# Binding the strands and helices of a RelE toxin

A protein surface that mixes nonpolar side chains with acids and bases poses a problem: covering it displaces water, and any polar group that gets buried needs a new partner. Such a site, built from strands and helices, is found on the addiction module toxin RelE from an unclassified Candidatus Omnitrophota organism. Here a 93-residue minibinder is varied against it. Nothing was made or tested in a laboratory, so all structures and binding effects are computed.

Target sequence: MRYQLVFTSRAKKDLNRLPASLLDRFTKAFEQIARDPYCGKALKGELHNLFSYRMGDYRIIYQIEKNKVTVIVLKIGHRKDVYK

Starting binder: DDREIFTPFTFPKRLPDGRIAELTGFFIQSEDEPPRVQILFAKGIKPDDAREVIIALARELEREMPGAIPDFEAFIEQGVRELKKYLKKLEEQ

In silico complex, binder last:
């Protein structure tokens, strides 16, 4: 079962700022998340219900709305910046 | 409701002259606007190839998601425009 992806305004802005050399890899990451969003790492504490997918030094932060079969992509960025 | 649904794709296509085109990006759907494509990466595609590649992409998307492209010609025109815009940006770099 494939999940739909919805991007927040922040995530759309992040997507447009990604290095062009990595965009092919990011597309494959989004395909994997859509097929199985639980492949990402579940975050803990105040980030409850959020997931982090690792792609090199970059992270895709998202939320799963299981009842709607939807992934909400919240942020995309370098691991040094994305959790801020 | 202006929530947009993004469906990622990786679309390879062999062109008549033997080149292997590859197009990646998002198919984007919303209630208020016709569906569209956002191009993230393209390889092996020249501007003159754009229409053929987009037609093939549209057929693949319609096969995977029947009814997702209610106006096929409008989608092709938008997709060609978007792909040509991407290719022009590559030339300027």
């Amino acid at each position: 079962m494939r999940y739909q992806l919805v991007f927040t305004s922040r995530a759309k802005k992040d997507l447009n700022r990604l290095p062009a050399s990595l965009l092919d890899r990011f597309t494959k990451a989004f395909e994997q998340i859509a097929r199985d969003p639980y492949c990402g790492k579940a975050l803990k504490g105040e980030l409850h219900n959020l997931f982090s997918y690792r792609m090199g030094d970059y992270r895709i932060i998202y939320q799963i709305e299981k009842n709607k079969v939807t992934v909400i992509v919240l942020k995309i960025g370098h691991r040094k910046d994305v959790y801020k | 409701d202006d929530r947009e649904i993004f469906t990622p794709f990786t679309f390879p296509k062999r062109l008549p002259d033997g080149r292997i085109a590859e197009l990646t990006g998002f198919f984007i759907q919303s209630e208020d606007e016709p569906p569209r494509v956002q191009i993230l990466f393209a390889k092996g595609i020249k501007p003159d190839d754009a229409r053929e590649v987009i037609i093939a992409l549209a057929r693949e998307l319609e096969r995977e998601m029947p009814g997702a492209i209610p106006d096929f010609e409008a989608f092709i025109e938008q997709g060609v425009r978007e792909l040509k815009k991407y290719l022009k940006k590559l030339e300027e770099q």

Each variant carries one mutation in the binder and is compared with the template, the best design up to that point.

## The binder's sheet and N-terminal loop

What happens when F26M replaces a ring on strand 2 with a flexible chain?

Prediction: Computed binding goes down. The binder's F26 rests against the target's F7, L15 and F30, whereas methionine keeps only F30. A broad ring probably covers this nonpolar patch better than a narrow chain. F26 stays.

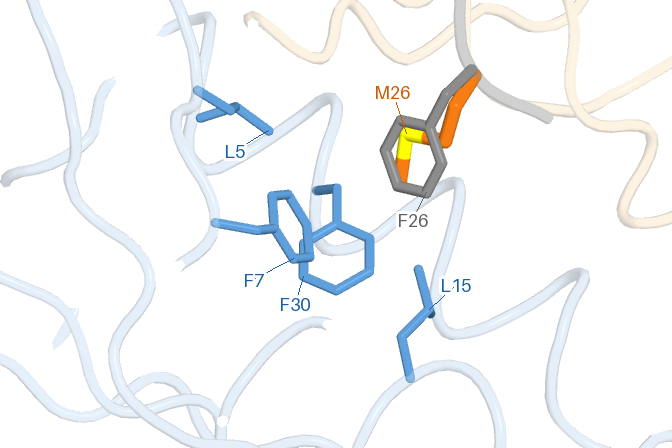
F26M beside target L5, F7, L15 and F30, with the old side chain in gray, the new one in orange and target residues in blue. Dashes in these pictures mark polar contacts in a single prediction; the text counts only contacts that most of the models share.

How does R3Y, in the N-terminal loop, affect binding?

Prediction: The predicted loss is large. The binder's R3 lies against target V6 and forms a salt bridge with target E65, although the positive K68 is nearby. Tyrosine cannot form that bridge, and the variant finds no reliable binding pose, so its contacts cannot be read. The template is unchanged.

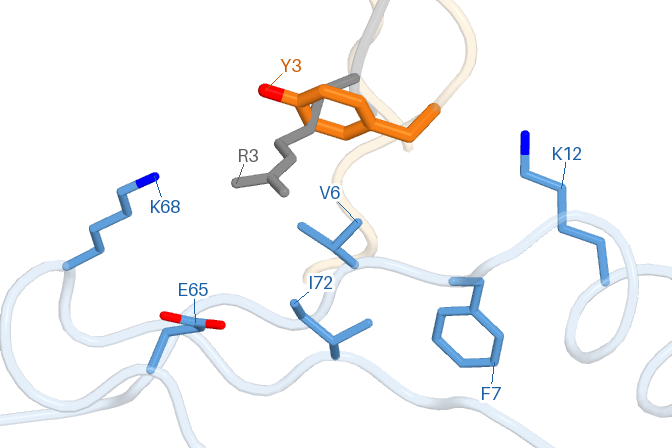
R3Y with target V6, F7, K12, E65, K68 and I72.

What does F6Y do by adding a hydroxyl on strand 1?

Prediction: The mutation is predicted to be beneficial. Either residue makes a backbone-to-backbone hydrogen bond with target L5 and packs against target L5, F7 and K12. The hydroxyl may suit a spot bordered by lysine, but the unchanged contacts do not explain the gain. Y6 enters the template.

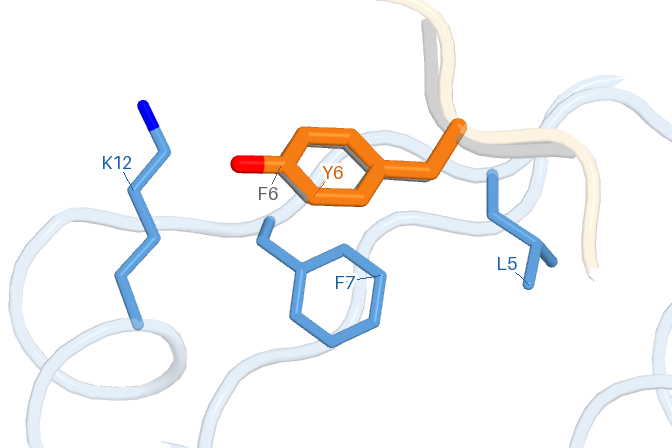
F6Y with target L5, F7 and K12.

What follows from P8D, farther along the same strand?

Prediction: Computed binding falls sharply. The binder's P8 nestles against target L5, F30 and E31, while the aspartate variant cannot be placed with confidence. A carboxylate is probably a poor match for nonpolar neighbors and another acid. Proline is retained.

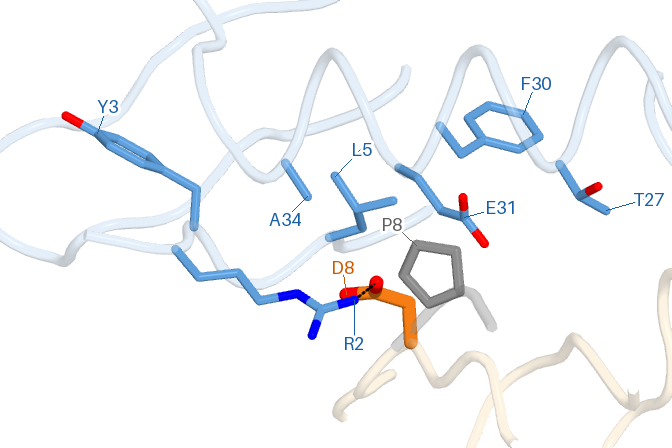
P8D with nearby target residues, including L5, F30, E31 and A34.

## Strand 1 and the loop leading into it

Does I5L, which moves a branch along the side chain, make a difference?

Prediction: There is a predicted gain. Both isomers pack against target Q4, but new contacts appear elsewhere: binder Q29 hydrogen-bonds to Q4, and binder E64 forms a salt bridge with target R2. Leucine's shape may let the surrounding surfaces settle together more favorably. It is carried forward alongside Y6.

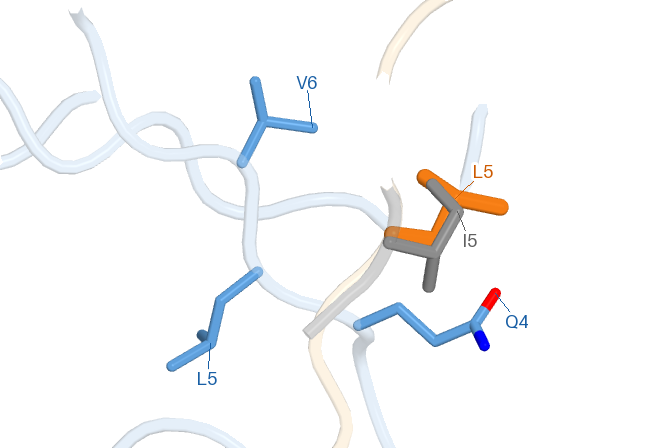
I5L with target Q4, L5 and V6.

What if L5A shortens this binder side chain?

Prediction: The result is a predicted loss. Alanine still touches target Q4, but a methyl group presumably covers less surface than leucine does. The template keeps leucine.

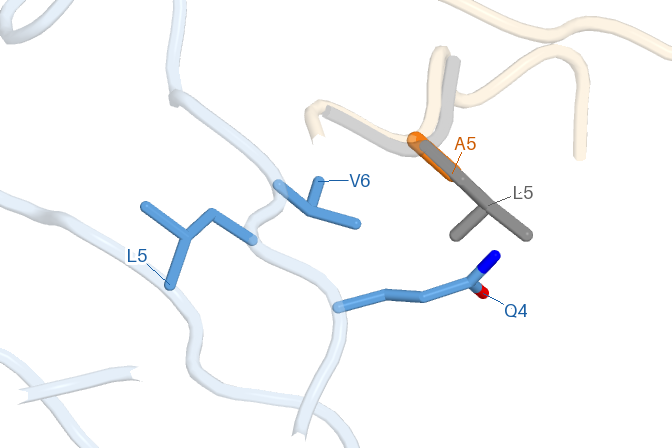
L5A with target Q4, L5 and V6.

How does Y6D, a small acid in place of a ring, fare?

Prediction: It is predicted to be strongly deleterious, and no dependable pose emerges. Aspartate might in principle attract target K12, but it lacks the ring that lies against target L5, F7 and K12. That packing probably matters more than the charge. Y6 remains.

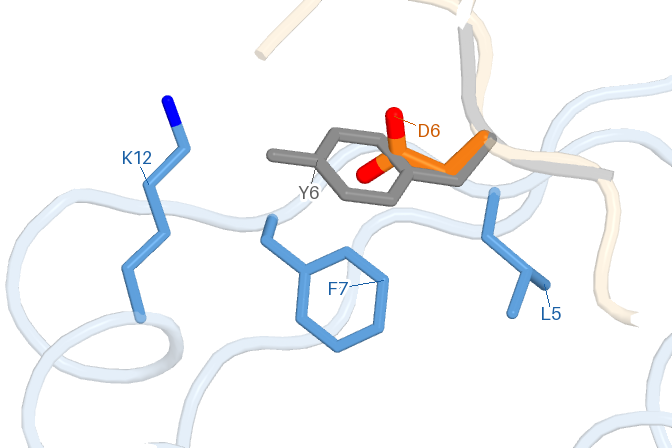
Y6D superimposed on the template's pose, with target L5, F7 and K12.

What is the effect of R3W in the loop?

Prediction: Computed binding drops steeply. As with tyrosine, the charge that pairs with target E65 is gone and the binder's placement becomes uncertain. A bulky, rigid ring may also fit poorly where arginine can bend. R3 is kept.

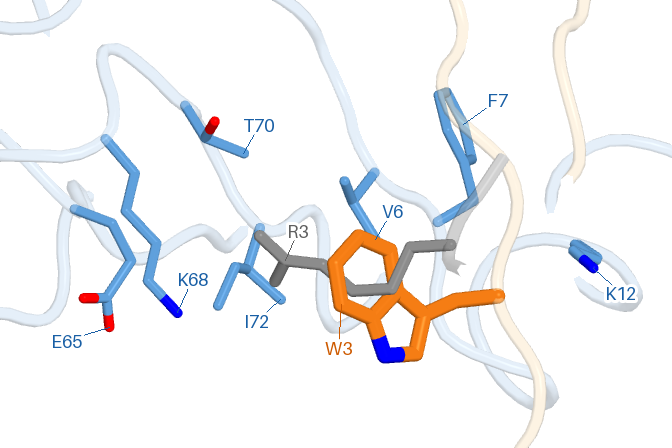
R3W with nearby target residues, including V6, E65 and K68.

What does Y6E, an acid with a longer reach, do?

Prediction: It brings a large predicted loss, again without a trustworthy pose. An extra methylene does not appear to replace the ring's packing on target L5, F7 and K12. Position 6 seems to favor an aromatic side chain, and tyrosine stays.

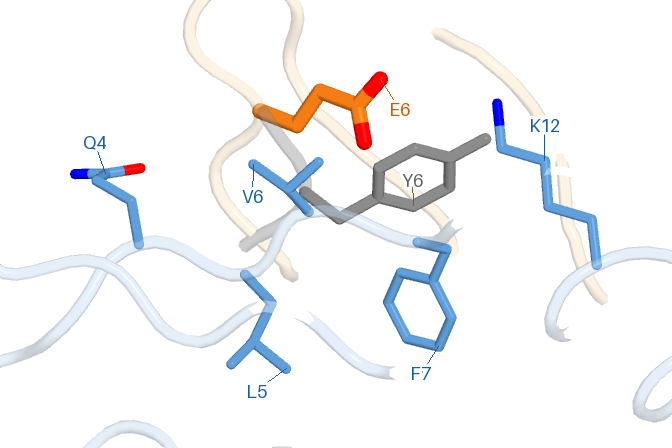
Y6E with target Q4, L5, V6, F7 and K12.

How does the binder respond to P8L?

Prediction: Computed binding goes down substantially. In this template, P8 packs against target L5, F30, E31 and A34. Leucine instead contacts target L5, F7 and F30, and the pose shifts. Unlike proline it has a backbone NH, and it takes over the backbone hydrogen bond to target L5 from binder Y6, which now pairs with target F7.

Binder L5 moves from target Q4 to V6, binder T7 arrives at Q4, and the salt bridge from binder E4 to target K12 breaks. The strand appears to have slipped by two residues, suggesting that proline helps set its alignment. P8 is retained.

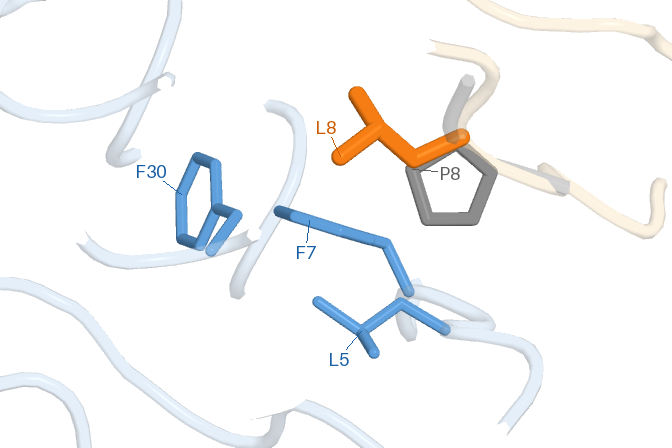
P8L with the old binder superimposed on the new pose, beside target L5, F7 and F30.

What comes of reversing the loop's charge with R3E?

Prediction: The change is predicted to be deleterious. Glutamate lies against target V6 but gives up the salt bridge to target E65, and it forms none with K68. The loss is smaller than with either aromatic residue, so charge is probably only part of what matters here. The template keeps R3.

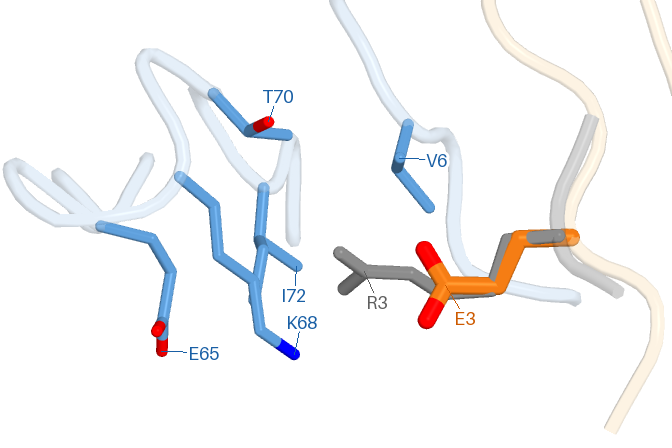
R3E with target V6, E65, K68, T70 and I72.

What happens when L5E puts a charge on the binder's first strand?

Prediction: A large loss is predicted. Glutamate still packs against target Q4, but the hydrogen bond between binder Q29 and Q4 disappears. The carboxylate may be costly to strip of water, or may disturb that neighboring bond. Leucine stays.

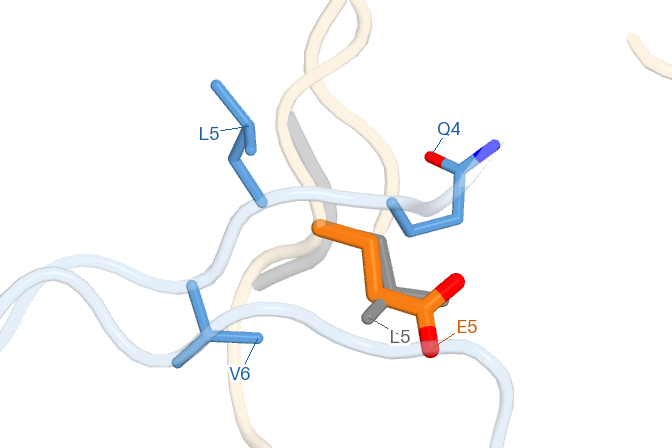
L5E with target Q4, L5 and V6.

## Strand 2 and sites beyond the sheet

How does the charge reversal E22K on strand 2 play out?

Prediction: Computed binding goes up. The binder's E22 forms a salt bridge with target K28 but sits near the like charge of target D24. Lysine swaps these relationships, pairing with D24 while lying near K28. Binder T24 also gains a hydrogen bond to target T27. Since one attraction is traded for another, the benefit may come from better geometry or from that added bond. K22 joins the template.

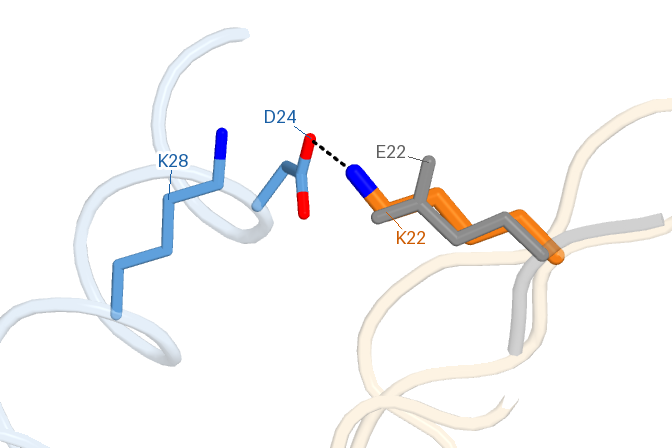
E22K with target D24 and K28.

What does E91A do on helix 2?

Prediction: It is predicted to be neutral. Neither glutamate nor alanine makes lasting contact with the target, which probably explains why little changes. The mutation is not adopted.

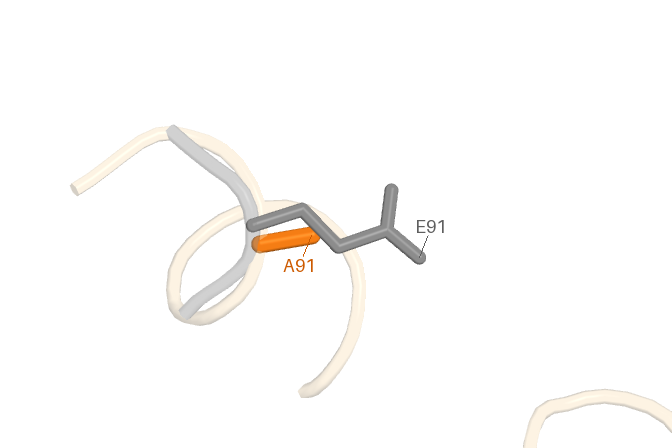
E91A, with no target residue close enough to be drawn.

How does R3Q, polar but uncharged, compare in the loop?

Prediction: Computed binding declines. Glutamine only grazes target V6 and makes no salt bridge with E65. Removing the positive charge near target K68 does not appear to compensate, so R3 stays.

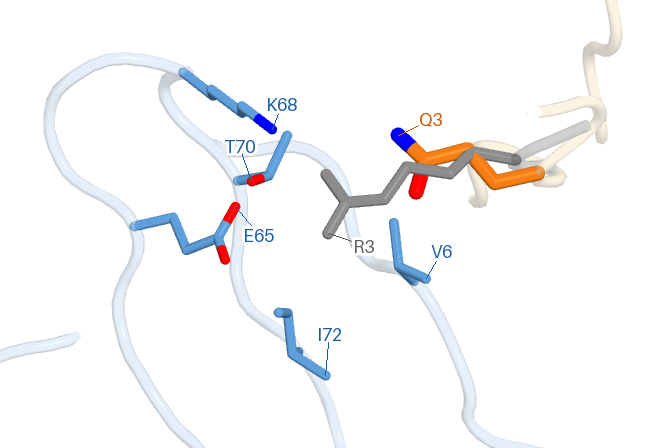
R3Q with target V6, E65, K68, T70 and I72.

What is the result of F26Q on strand 2?

Prediction: The variant shows a large predicted loss. In the current template, F26 packs against target F7 and F30. Glutamine keeps only F7, and the hydrogen bond from binder T24 to target T27 is lost as well. Together with the methionine result, this suggests that the patch favors a ring and is especially ill suited to a polar amide. F26 is retained.

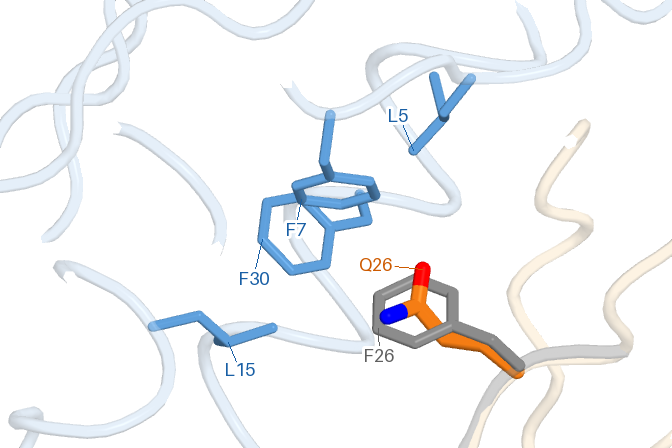
F26Q with target L5, F7, L15 and F30.

## The interface as a whole

The best design carries I5L, F6Y and E22K. It is predicted to bind far better than the starting binder, and its interface is modelled with confidence.

Final binder: DDRELYTPFTFPKRLPDGRIAKLTGFFIQSEDEPPRVQILFAKGIKPDDAREVIIALARELEREMPGAIPDFEAFIEQGVRELKKYLKKLEEQ

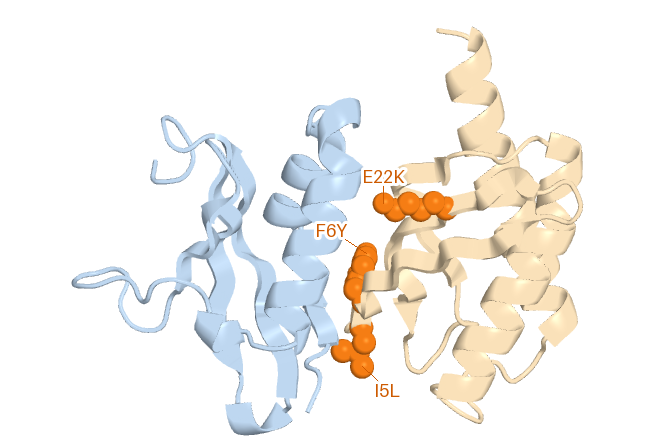
The final complex, with the target in pale blue, the binder in pale orange and the side chains that differ from the start as orange spheres.

The predictions favor a binder whose first strand pairs with the target's backbone at L5, with aromatic rings covering the adjoining nonpolar surface. At binder position 6, tyrosine does best, against target L5, F7 and K12. Position 26 favors phenylalanine, against target F7 and F30. Position 8 favors proline, which probably keeps the strand aligned, and position 5 favors leucine beside target Q4.

Around this core, the predictions favor arginine at binder position 3 for target E65 and lysine at position 22 for target D24. The modelled interface also pairs binder E4, T10, T24, Q29 and F41 with target K12, E31, T27, Q4 and D24, respectively, although those binder positions were not varied.

The changes predicted to cost most are acids at binder positions 5, 6 or 8, leucine at 8, glutamine at 26, and tyrosine or tryptophan at 3. Alanine at 5, methionine at 26, and glutamate or glutamine at 3 carry smaller predicted losses and are also best avoided.